The starting design is a 90-residue minibinder that sits with its first helix and second strand against a PadR family transcriptional regulator from Bacillota.

Target sequence: MARDQFQTLTEPMYFTLLALGEVRNGAEITSWVEEITKGRIKLAPGTLYALLAQFLENDLIKRVEVEKKGKHYVITEEGRDLLDEEVRRLRLLLSNYDKYFTN

Starting design: HNGDKLLTVTFVIEIGGKTYKETIIVPESNAEKAASTFLDVVQFAADNGKDAIIKLTVNGRTKDFDIKPDVDVDDVDKDAIVDVVLKLGQ

From that helix, the binder's Asp40, Gln43 and Phe44 gather around the target's Tyr49, while Asp47 hydrogen bonds to that tyrosine and to the target backbone at Gly26 and Lys71. From the strand, Glu22 reaches the target's Ala44 and Gly46. All structures and binding outcomes here come from a computational model, not from measurement.

The first mutant has tyrosine in place of Gln43, which lies against the target's Tyr49 and Lys71. From what the model says, this likely diminishes binding. No reliable bound arrangement emerges, so it is only an inference that the rigid ring fits poorly where a flexible glutamine lay.

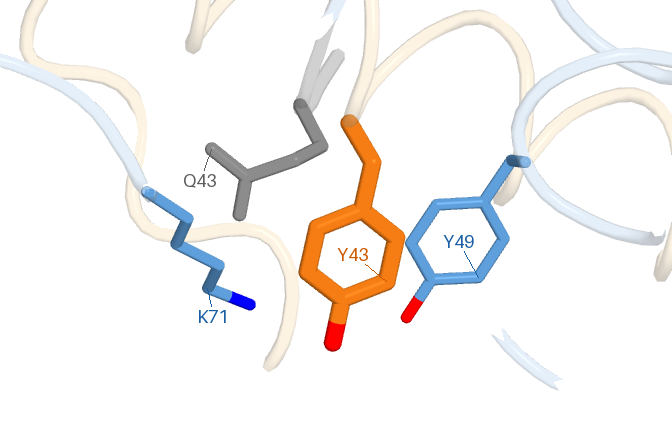
Tyrosine (orange) in place of Gln43 (gray), with the target's Tyr49 and Lys71 (blue). The close-ups each come from a single predicted structure, whose polar contacts are dashed; the text goes by what most predictions agree on, which may be fewer bonds.

Next comes alanine in place of Glu22, which touches the target's Ala44 and hydrogen bonds to its Gly46 backbone. The substitution is worth a look because it sharply impairs predicted binding. The model cannot place this mutant with confidence, but alanine has no side chain able to make that bond, a plausible cause.

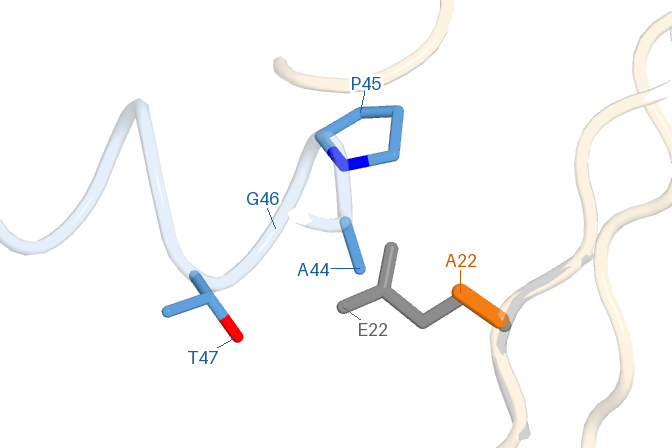
Alanine in place of Glu22, laid onto the earlier design's pose beside target residues Ala44 to Thr47.

Alanine in place of Pro69 alters a binder loop that just grazes the target's Lys69. The predicted outcome is a binder on par with the starting design. Alanine makes the same glancing contact, suggesting that little depends on the proline ring.

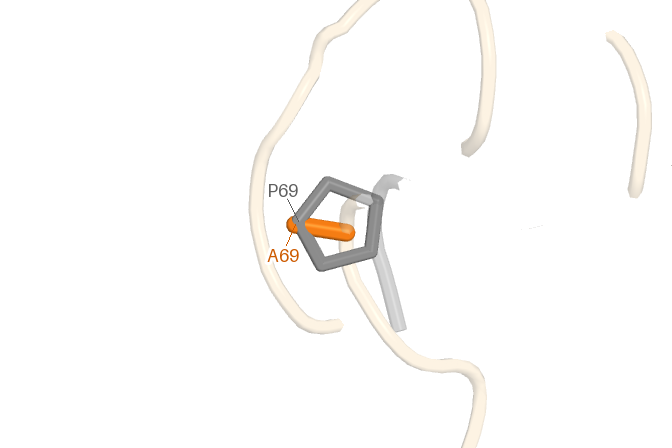
Alanine in place of Pro69, with the old binder laid onto the new pose.

Leucine in place of Phe44 replaces a ring that rests on the target's Ala27, Pro45 and Tyr49. In the model, this makes the binder neither tighter nor looser. Leucine keeps Ala27 and Pro45 but loses Tyr49. New contacts may compensate: the binder's Val41 meets Pro45, and its Pro69 backbone hydrogen bonds to the target's Lys69.

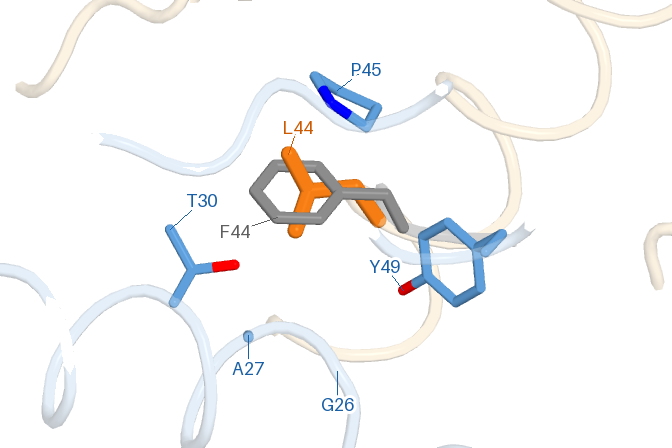
Leucine in place of Phe44, with the target's Ala27, Thr30, Pro45 and Tyr49.

On the binder's fourth strand, lysine in place of Arg61 changes a residue with no lasting target contact. Going by the model, it likely has no effect on binding. Lysine keeps the positive charge and also stays clear of the target.

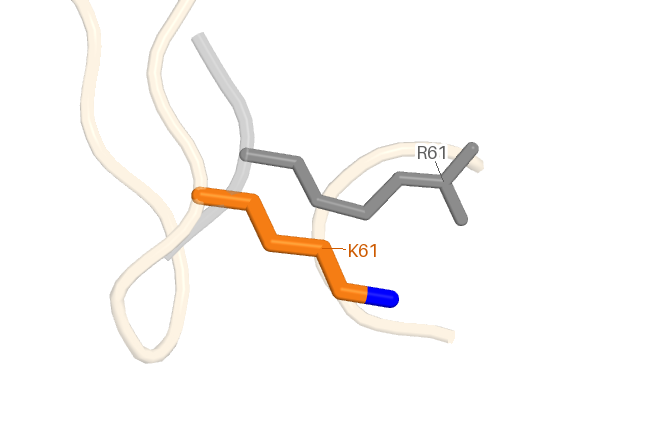
Lysine in place of the binder's Arg61.

Isoleucine in place of Phe44 again removes the ring lying on the target's Ala27, Pro45 and Tyr49. It merits attention because it impairs predicted binding. The pose is uncertain, but since the equally large leucine is tolerated, shape is the likely trouble. Isoleucine branches next to the backbone, which restricts its packing in a helix.

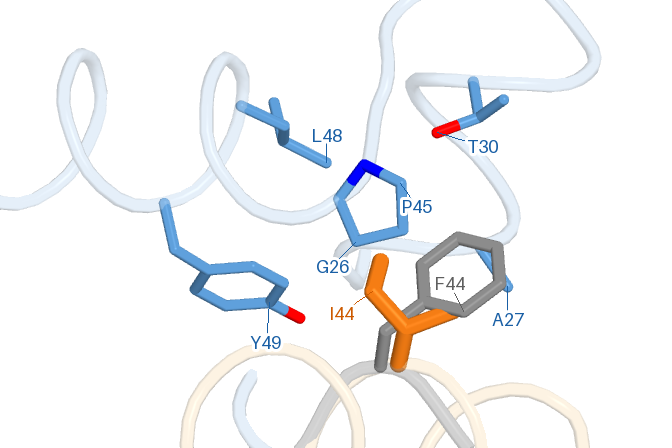
Isoleucine in place of Phe44, with the target's Ala27, Pro45, Leu48 and Tyr49.

Serine in place of Asp40 shrinks and neutralizes a side chain that leans on the target's Tyr49. The computed result is a binder likely tighter than the start, and Ser40 is carried forward. Serine touches the same tyrosine, so the contacts do not explain the gain. A small neutral group may be easier to shield from water than a carboxylate.

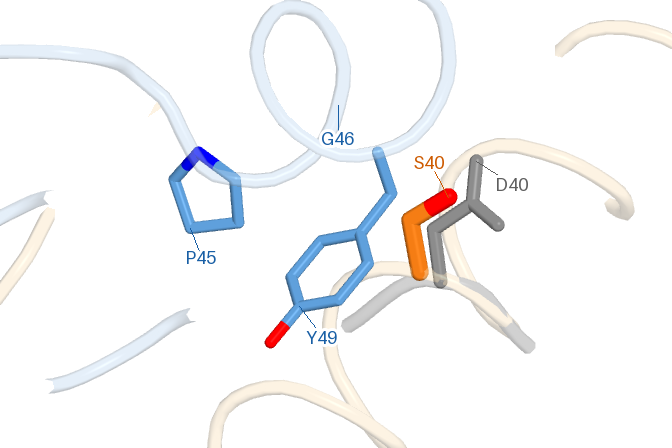
Serine in place of Asp40, with the target's Pro45, Gly46 and Tyr49.

Isoleucine in place of Pro69 puts a larger hydrophobic residue where the loop skims the target's Lys69. Relative to the best design so far, the binder is expected to be neither tighter nor looser. The contact stays marginal, and a new salt bridge between the binder's Asp74 and the target's Lys71 brings no evident benefit.

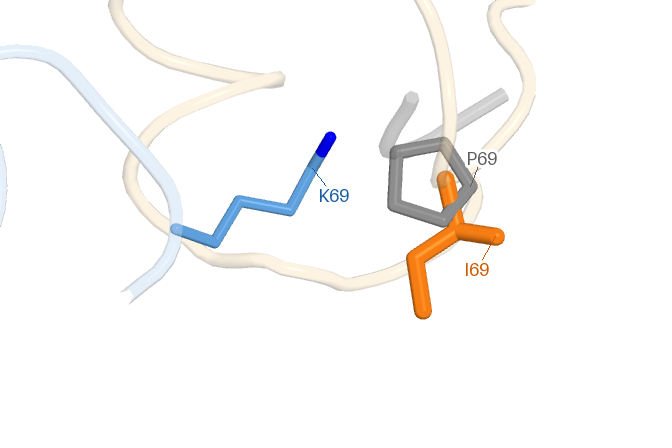
Isoleucine in place of Pro69, with the target's Lys69.

Back on the first helix, isoleucine in place of Asn48 changes a residue that only brushes the target's Ala27. The model indicates that this greatly enhances binding, and Ile48 joins Ser40 in the best design so far. Isoleucine settles against Ala27, and the binder's Asp47 gains a hydrogen bond to that alanine's backbone. A nonpolar side chain probably suits the methyl group better than an amide does, and may help seat the neighboring aspartate.

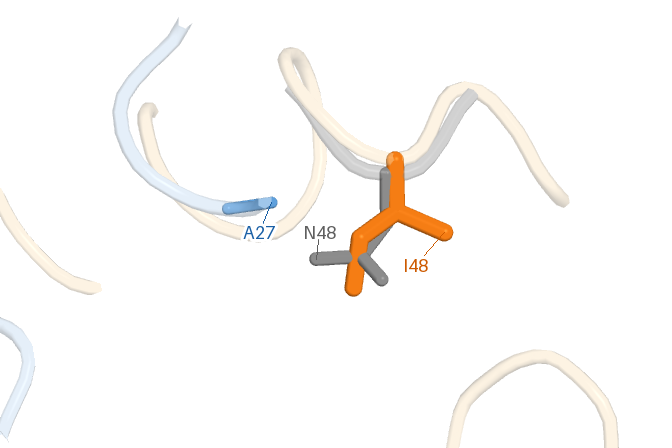
Isoleucine in place of Asn48, with the target's Ala27.

Isoleucine in place of Val82 adds one carbon in the binder's second helix, at a position without steady target contact. The point to note is that predicted binding does not move. Isoleucine makes no steady contact either, and the fold appears to accommodate it.

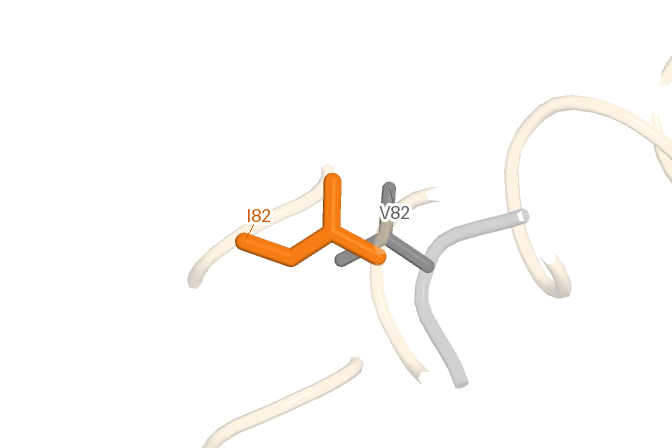
Isoleucine in place of the binder's Val82.

Glutamate in place of Val12 changes a first-strand residue that likewise has no regular contact with the target. The prediction is a binder far looser than the best design so far. Glutamate stays off the target, yet the binder's Phe44 loses the target's Thr30, and Asp47 loses its packing and hydrogen bond with the target's Ala27. The charge may disturb the binder's core and shift the binding helix.

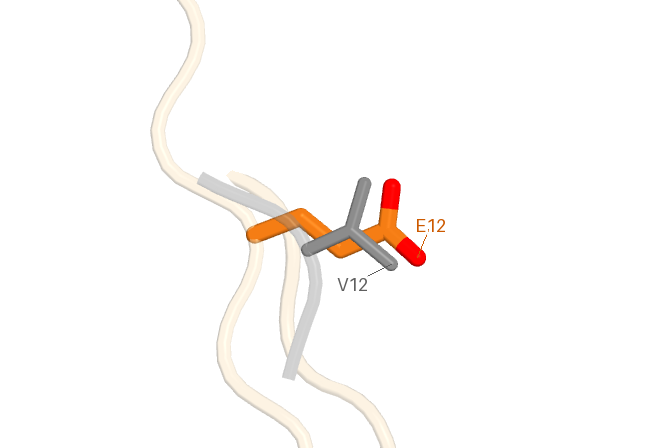
Glutamate in place of the binder's Val12.

Isoleucine in place of Ser40 enlarges the residue beside the target's Tyr49. By prediction, this makes a much looser binder. Isoleucine still touches the tyrosine, but the binder's Gln43 leaves the target's Lys71, and Asp47 loses its bonds to the target backbone at Gly26 and Ala27. Branched bulk here probably nudges the helix out of position.

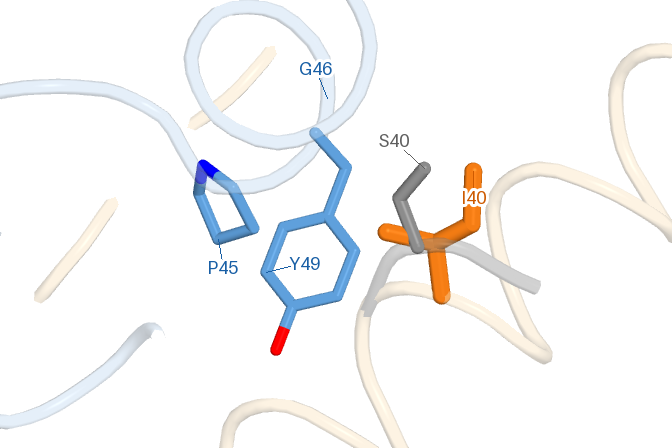
Isoleucine in place of Ser40, with the target's Pro45, Gly46 and Tyr49.

Valine in place of Phe44 removes a ring that by now spans the target's Ala27, Thr30, Pro45 and Tyr49. According to the model, it severely diminishes binding. Valine reaches only Pro45, and the binder's Asp47 loses its bond to the target's Lys71 backbone. Valine seems too short for this surface, and it shares isoleucine's branching near the backbone.

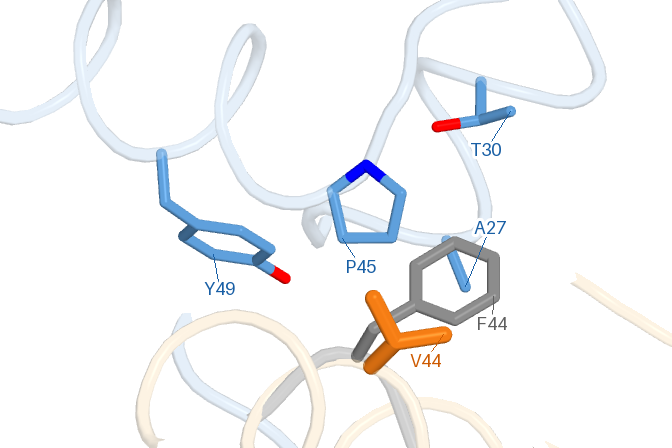
Valine in place of Phe44, with the target's Ala27, Thr30, Pro45 and Tyr49.

Threonine in place of Gln43 shortens the side chain lying across the target's Tyr49 and Lys71. It is instructive because it strongly impairs modelled binding. Threonine keeps only Tyr49, while the binder's Phe44 and Asp47 part from the target's Thr30 and Asn25, respectively. The binder's Tyr20 and Glu22 gain contacts along target residues Pro45 to Thr47, which suggests a tilt toward the strand at the helix's expense.

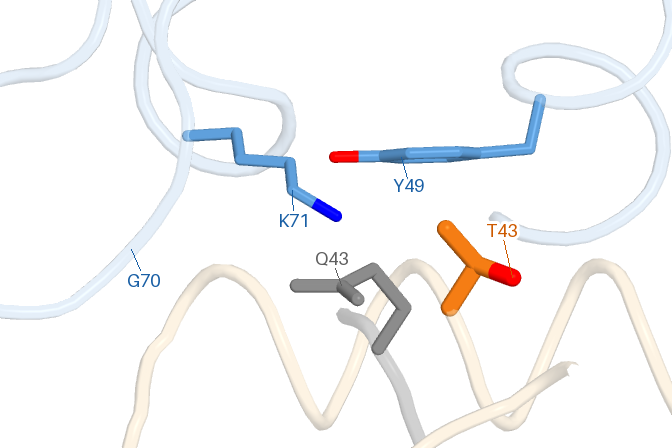
Threonine in place of Gln43, with the target's Tyr49, Gly70 and Lys71.

Glutamate in place of Ala46 brings a negative charge to a spot in faint contact with the target's Lys69 and Gly70. The computed outcome is a binder likely looser than the best design so far. Glutamate merely grazes Lys69, forming no salt bridge, and the binder's Asp47 loses hydrogen bonds with the target's Asn25 and Lys71. The longer, charged neighbor may unsettle that network.

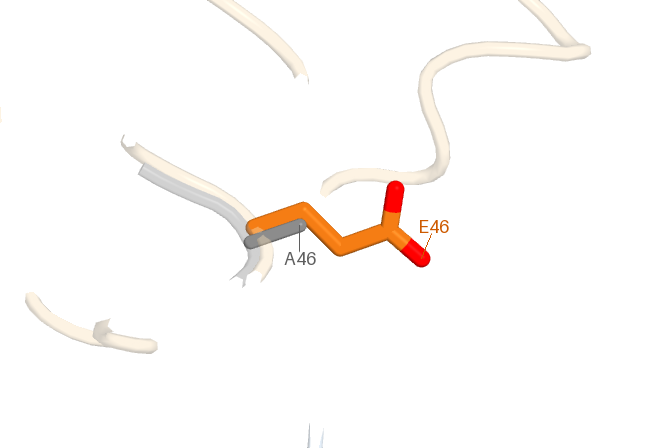
Glutamate in place of the binder's Ala46.

Tyrosine in place of Val41 enlarges a residue that hardly reaches the target's Pro45. This is predicted to make a tighter binder, and the substitution is kept. Tyrosine lies against Pro45, the binder's Tyr20 meets the target's Thr30 and Pro45, and Glu22 closes in on the target's Gly46, although Asp47 gives up its bond to the target's Lys71 backbone. Aromatic rings pair well with proline, which may account for the gain.

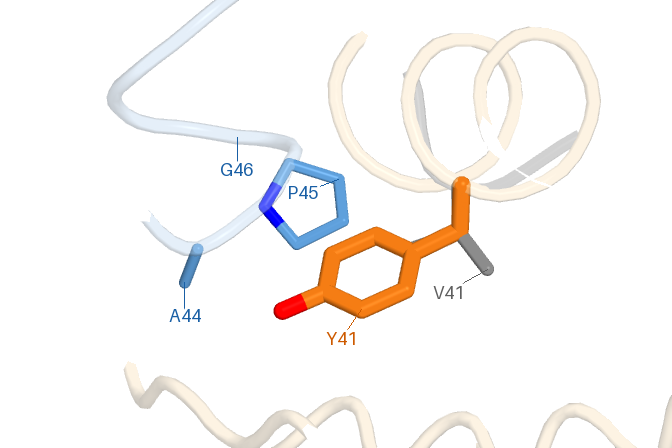
Tyrosine in place of Val41, with the target's Ala44, Pro45 and Gly46.

The best design overall carries Ser40, Tyr41 and Ile48. Its interface is modelled with confidence, and it is predicted to bind far better than the start.

Final design: HNGDKLLTVTFVIEIGGKTYKETIIVPESNAEKAASTFLSYVQFAADIGKDAIIKLTVNGRTKDFDIKPDVDVDDVDKDAIVDVVLKLGQ

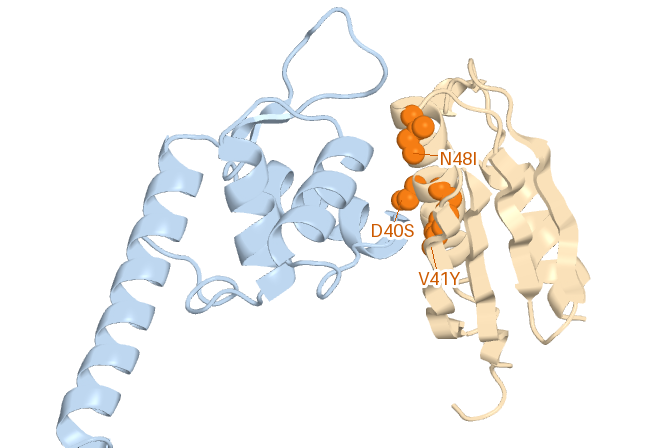
The final complex, with the target pale blue, the binder pale orange, and Ser40, Tyr41 and Ile48 as orange spheres.

Against this target, the predictions favor a helix that covers Ala27, Pro45 and Tyr49 with closely fitted side chains. On the binder, that means hydrophobic Ile48 against the alanine, aromatic Tyr41 against the proline, small neutral Ser40 beside the tyrosine, and Phe44 spanning the patch, with leucine tolerated there in the starting design. They also favor long, flexible Gln43 reaching the target's Lys71, and Glu22 hydrogen bonding to the target backbone at Gly46 and Thr47. The binder's Asp47 is never varied, but it bonds to the target's Asn25, Gly26, Ala27 and Tyr49, and several poorer mutants erode that network.

The predictions disfavor isoleucine at binder position 40, isoleucine or valine at 44, tyrosine or threonine at 43, alanine at 22, and glutamate at 46 or at 12, even though position 12 lies outside the interface. The substitutions tried at binder positions 61, 69 and 82 make little predicted difference.